# Swapping side chains on a minibinder against a Citrobacter fimbrial usher

A phenylalanine near the start of the chain was the landmark of this site, lying in a loop just ahead of a β-strand. The target was a putative fimbrial usher protein from Citrobacter, possibly a single domain of it, and the binder had 87 residues.

Target sequence: MFETFSGRNYLVNAVIPGNIAPPVGAIVRDAKGRNQGLVGLHGALYASGVEDNSRLEVRWGSHTNEHCFIQMPDNHHQPVKKIGYTQITAQCVGS

Starting binder: GLVSRDEEVFIRLRDHGRVEVTLHVDGVSVFVQAPAKSPKDVDVEALVRAIEEKLRKYGLSLSEESEDFIRRAFREGKPNARFRALN

Modelled complex:
């Protein structure tokens, strides 16, 4: 029996309230707990196989103020992009 | 110019007896995993069907080249393999 997951790919420019990008090197995890990679320059992060309406966690430390969450959109009515990802700008909100 | 679908397939044998397949087709990714101590223990036809089911939700299908690669990689027992198809 196979565990199978699927979803759209995103390039996200993440913005913490107050016009601040998350730190370069912050770890991105999806709702399934998979490591999606690291935040790059200008809050850029790539996340693959992201389910509609799911949340991404962005974390740069173990303290409660060293993370934020991105609410991913519901794109089920949108065509899949031929270029390999959908680009969005999204707020990354703390607890 | 020609418009082609980009496909990449990654096959990994993970520690603790798990096989993982990651597939990228255009703007969608599919992740499939199963308990297996070896790629040869995996029902590869069931694996391909599971992938096709997920891609169908997005109006996509797996190319014959990628299917052949997956079958070949599992038949040969490769612990890690990567393939990219450009059409």
């Amino acid at each position: 029996m196979f565990e199978t997951f699927s979803g759209r790919n995103y390039l996200v420019n993440a913005v913490i309230p107050g016009n601040i990008a998350p730190p370069v090197g912050a770890i991105v995890r999806d709702a399934k707990g998979r490591n999606q990679g690291l935040v790059g320059l200008h809050g850029a992060l790539y996340a693959s196989g992201v389910e509609d309406n799911s949340r991404l966690e962005v974390r740069w430390g173990s303290h409660t103020n060293e993370h934020c969450f991105i609410q991913m959109p519901d794109n089920h009515h949108q065509p899949v992009k031929k270029i390999g990802y959908t680009q969005i700008t999204a707020q990354c909100v703390g607890s | 110019g020609l418009v082609s679908r980009d496909e990449e397939v990654f096959i990994r044998l993970r520690d603790h007896g798990r096989v993982e397949v990651t597939l990228h087709v255009d703007g969608v990714s599919v992740f499939v995993q199963a308990p297996a101590k070896s790629p040869k223990d995996v029902d590869v036809e069931a694996l391909v069907r599971a992938i096709e089911e997920k891609l169908r939700k997005y109006g996509l299908s797996l190319s014959e080249e990628s299917e052949d690669f997956i079958r070949r990689a599992f038949r040969e027992g490769k612990p890690n393999a990567r393939f990219r198809a450009l059409n």

All structures and effects here were computed, by comparing predicted interfaces, and none was measured.

The binder's third strand and the loop before it paired with the target, forming backbone hydrogen bonds to target E3, F5, G7, N9 and K81. Binder V32, A34, V42, A46 and L47 surrounded the landmark, target F2. Each mutant was built on the best design so far, called the reference, and compared with it.

## F31M + A50L + Y58H

Introducing F31M + A50L + Y58H left predicted binding about the same. M31 kept the phenylalanine's contacts with target F5 and R34 but lost target S48. L50 reached target F2 and T4, whereas H58 gave up target G7 and R8, retaining V80. Gains and losses may have cancelled, and the starting design remained the reference.

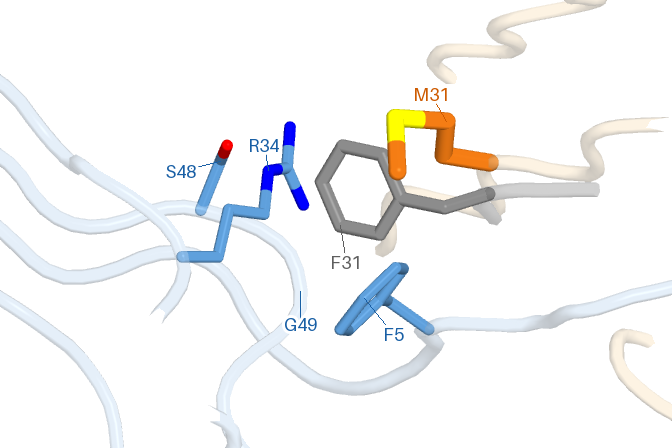
F31M beside target F5, R34 and S48, with the old side chain gray, the new one orange and target residues blue. In every panel, a dashed line is a polar contact in that particular model; a bond that most other predictions lack is treated as absent in the text.

## V28Q + Q33F

The V28Q + Q33F mutant was dropped, with far worse predicted binding. V28 had rested against target V80, and Q33 had paired with the backbone of target E3. A polar amide may have suited the valine neighbor poorly, but with no reliable model of the complex, neither swap could be singled out.

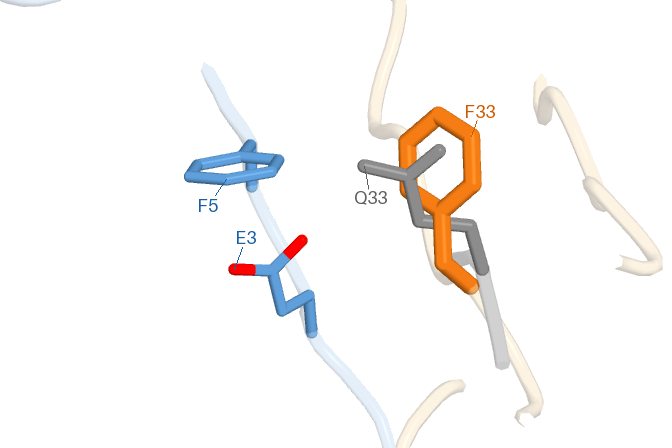
Q33F overlaid on the reference pose, near target E3 and F5.

## V30L + A34Y

Engineered into the reference, V30L + A34Y greatly loosened predicted binding. V30 had touched target S6, and A34 target F2. Both replacements were larger and may have crowded the paired strands, although the modelled placement was too uncertain to check this.

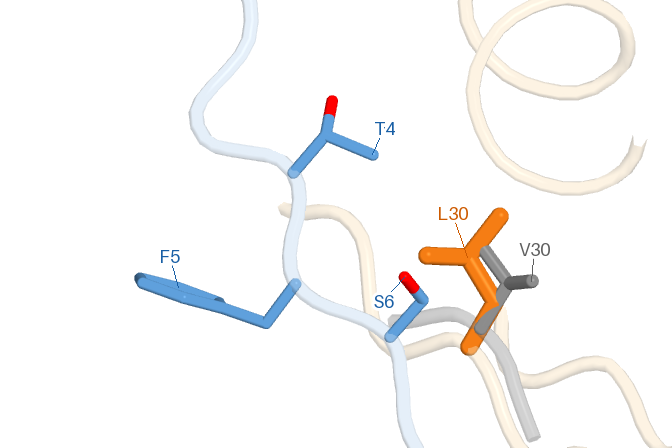
V30L overlaid on the reference pose, near target T4, F5 and S6.

## F31T + P35W

Introducing F31T + P35W left predicted binding essentially intact, and the reference stood. T31 kept its backbone bond and packing with target F5 but fell short of target R34 and S48. W35 leaned on target E3, where proline had only grazed target M1, while binder V32 and V42 lost touch with target T4 and F2, respectively. An aromatic ring at 31 appeared dispensable.

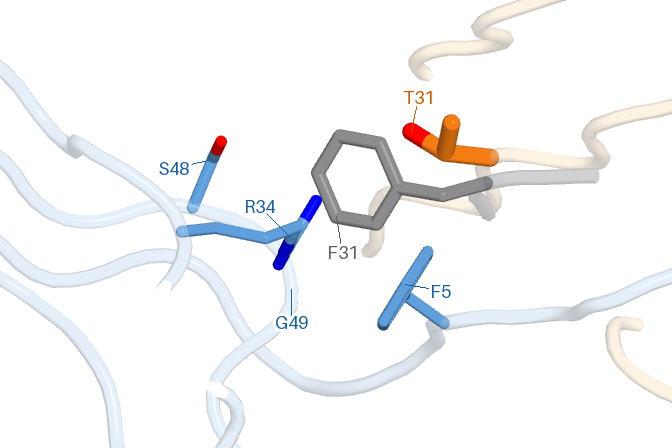
F31T with target F5, R34 and S48.

## G27Y + V30E + V32H

The G27Y + V30E + V32H mutant was predicted to bind far worse and was discarded. G27 had bonded to the backbones of target N9 and K81, perhaps using a conformation that favors glycine. The valines had covered target S6, F2 and T4, where polar replacements could be costly to bury. Without a dependable structure, these remained guesses.

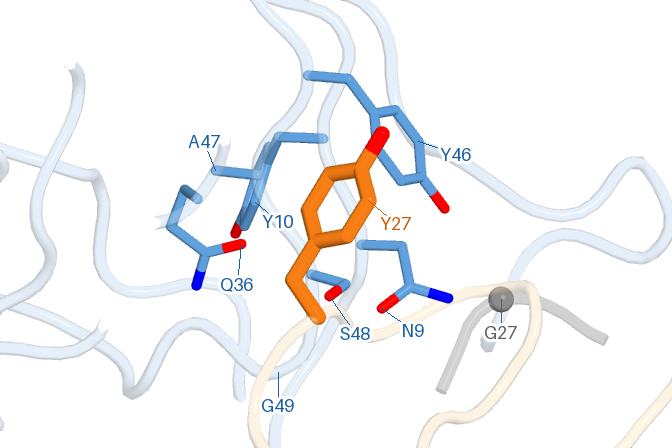
G27Y overlaid on the reference pose, near target N9, Y46 and S48.

## D26E + V28L + V32L

In the reference background, D26E + V28L + V32L sharply weakened modelled binding. The original residues had met target K82, V80, and F2 and T4, respectively. Each swap preserved its chemistry while adding one carbon, yet no trustworthy complex emerged. Shape may have mattered, including valine's preference for strands.

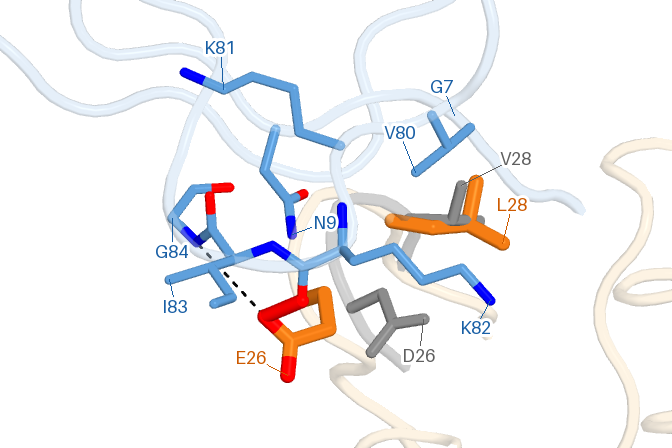
D26E + V28L with target N9, V80, K81 and K82.

## V28R + F31Q + Y58F

Introducing V28R + F31Q + Y58F lowered predicted binding greatly, leaving the binder's position unresolved. V28 and Y58 had both touched target V80, and F31 had covered target F5. Arginine brought positive charge toward a region containing target R8, K81 and K82, a plausible but unproven liability.

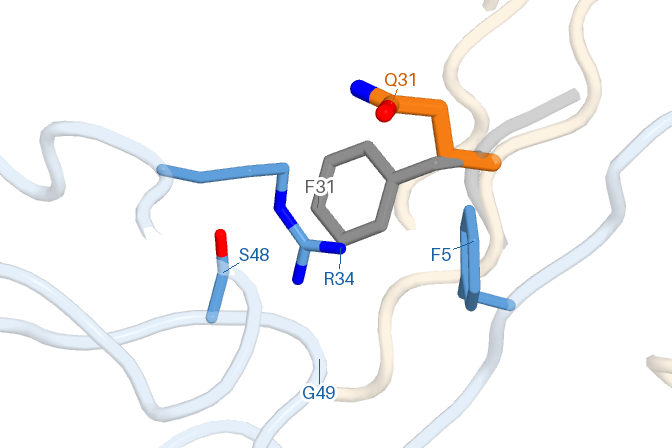
F31Q overlaid on the reference pose, near target F5, R34 and S48.

## V32H + D43F

The V32H + D43F mutant was set aside, with much poorer predicted binding and no credible docked structure. D43 had only brushed target F2, whereas V32 had sat against target F2 and T4. This second failure involving V32H suggested that a polar ring fitted badly there, though it was never tested alone.

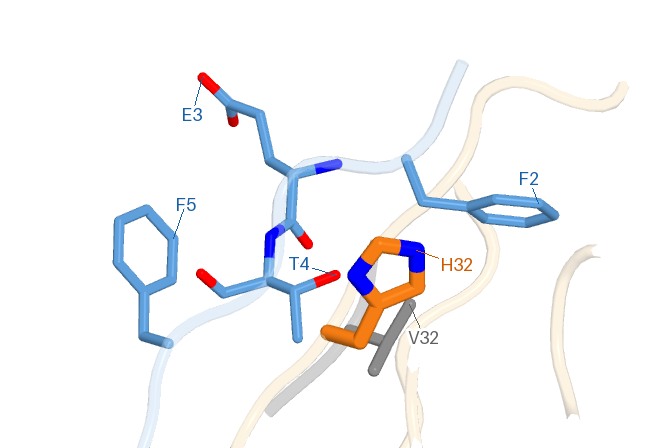
V32H overlaid on the reference pose, near target F2 and T4.

## Q33R + A50G

Built into the reference, Q33R + A50G roughly preserved predicted binding and was not carried forward. R33 retained the backbone bond to target E3 but formed no salt bridge with it. G50 lost only alanine's glancing contact with target T4, so the interface changed little.

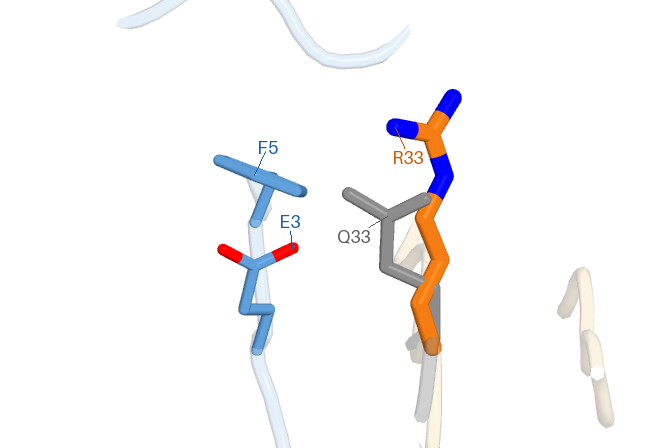
Q33R with target E3 and F5.

## V28R + F31Q

Introducing V28R + F31Q cut predicted binding severely. The original contacts, with target V80 and with target F5, R34 and S48, could not be followed in the uncertain model. Since binder Y58 was untouched, this pair was sufficient for failure without Y58F.

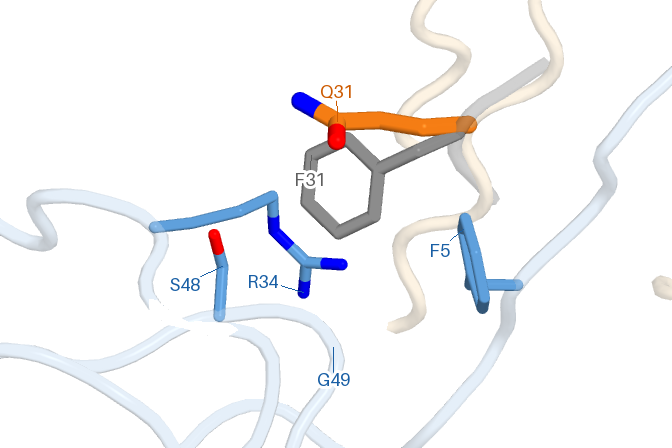
F31Q overlaid on the reference pose, beside target F5 and R34.

## D26E + V28H + K54Q

The D26E + V28H + K54Q mutant was rejected, its computed binding far worse. These swaps altered the partners of target K82, V80, and T4 and S6, respectively. Once more a polar side chain replaced V28, but no reliable arrangement emerged to identify the cause.

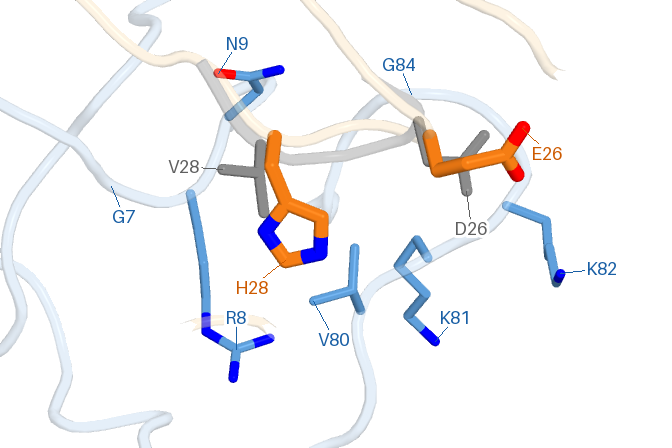
V28H + D26E overlaid on the reference pose, near target R8, V80 and K82.

## V28D + K54D

Placed in the reference, V28D + K54D greatly loosened predicted binding, again without a dependable structure. Aspartate is a poor strand former and an unlikely partner for target V80. At 54, it may have been too short to replace lysine's packing on target T4 and S6.

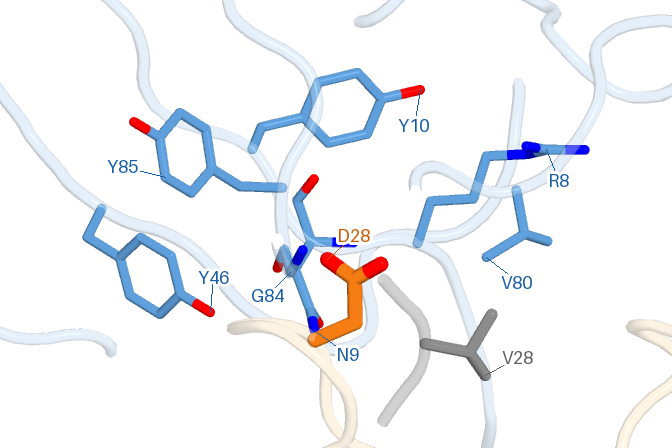
V28D overlaid on the reference pose, near target R8, N9 and V80.

## F31I + Q33R

Introducing F31I + Q33R raised predicted binding, and this mutant became the reference. I31, a branched residue suited to strands, kept target F5 and R34 while releasing S48. R33 added to glutamine's backbone bond by packing on target E3 and F5 and forming a salt bridge with E3. Since Q33R had made no such bridge alongside A50G, its benefit probably depended on its neighbors.

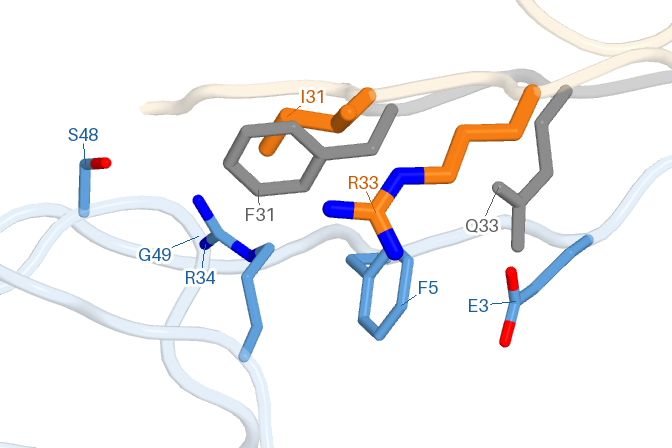
F31I + Q33R with target E3, F5 and R34.

## D26R + S29L

The D26R + S29L mutant was dropped, with worse predicted binding. R26 merely skimmed target K82, on which aspartate had packed, possibly because like charges repel. L29 kept the backbone bond to target G7 and exchanged target S48 for G49, but lacked the hydroxyl that had bonded to target N9. Binder G27 also lost its bond to target K81, and new contacts from binder K54 and Y58 apparently did not compensate.

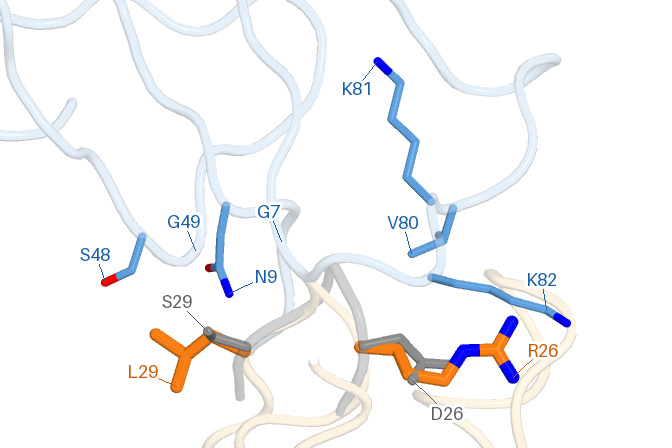
S29L + D26R with target G7, N9, G49 and K82.

## V28M + I31Q + P79A

Engineered into the reference, V28M + I31Q + P79A tightened predicted binding, and all three swaps were kept. M28 stayed on target V80 and gained a backbone hydrogen bond to target N9. Q31 still lay against target F5, but now hydrogen-bonded to target R34, where isoleucine had only packed. Position 79 made no lasting target contact before or after.

Glutamine's acceptance at 31 made V28R the likelier culprit in V28R + F31Q, although the backgrounds differed. Methionine, nonpolar and unbranched, may have adapted to a space that the other replacements at 28 could not.

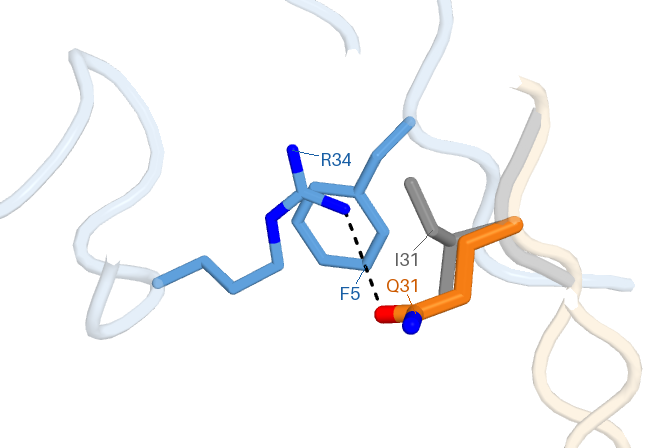
I31Q with target F5 and R34.

## R18Q + K54R

Introducing R18Q + K54R raised predicted binding, giving a new reference. R54 kept lysine's packing on target T4 and S6 and added a hydrogen bond to S6, despite lying near the like charge of target K32. Q18 gave up a salt bridge with target E3, perhaps affordably because binder R33 supplied one. Neither swap was tested separately.

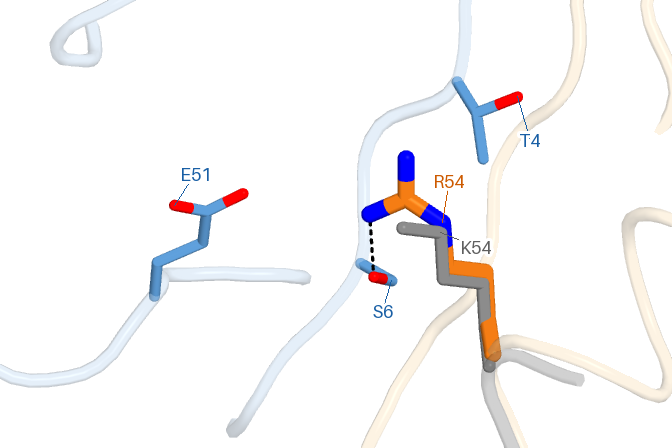
K54R with target T4, S6 and E51.

## A46M + L47F

The A46M + L47F mutant was predicted to bind worse and was not kept. Both larger residues touched target F2, as their predecessors had, while binder V32 lost contact with target T4. The space around target F2 may already have been adequately filled.

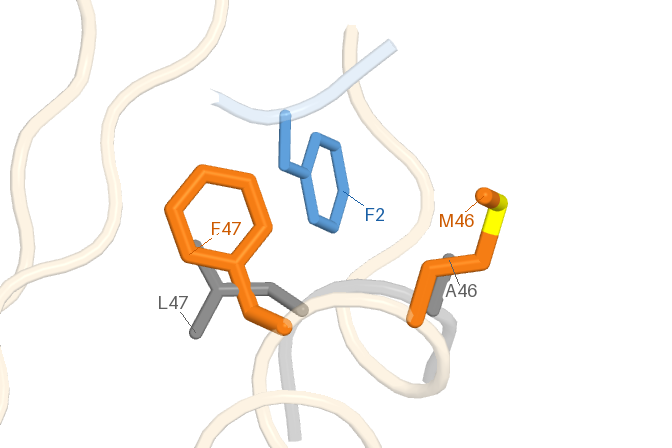
A46M + L47F with target F2.

## The resulting design

The best design overall carried R18Q + V28M + F31Q + Q33R + K54R + P79A. Its modelled interface was confident, and its predicted binding was far better than that of the start.

Final binder: GLVSRDEEVFIRLRDHGQVEVTLHVDGMSVQVRAPAKSPKDVDVEALVRAIEERLRKYGLSLSEESEDFIRRAFREGKANARFRALN

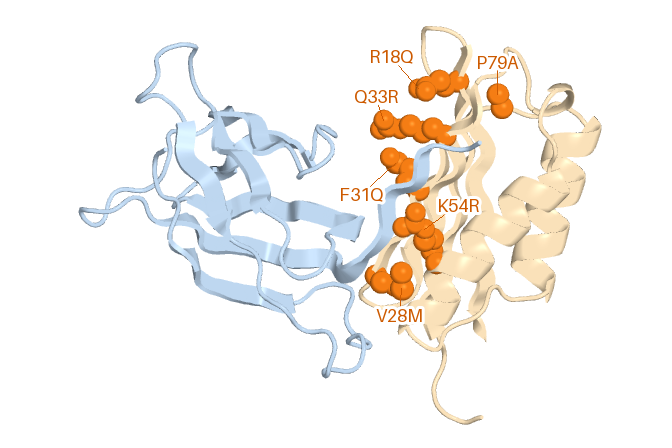
The final complex, with the target pale blue, the binder pale orange and side chains that differ from the start as orange spheres.

## What the predictions favored

The predictions favored an intact run of backbone bonds from binder G27, S29, Q31 and R33. Along it, they favored serine's hydroxyl at 29 for target N9, an amide at 31 for target R34, and arginine at 33 for target E3. Binder D26 formed a salt bridge with target K82 in the final model, and R54 bonded to target S6.

The nonpolar contacts seemed to need a close fit: binder M28 and Y58 against target V80, valines at 30 and 32, and the existing A34, V42, A46 and L47 around target F2. Combinations that put charged or polar residues at 28, enlarged 30 or 32, or added bulk at 34, 46 and 47 were disfavored, as was D26R + S29L. Because swaps always came in groups, these preferences remained inferences about individual positions.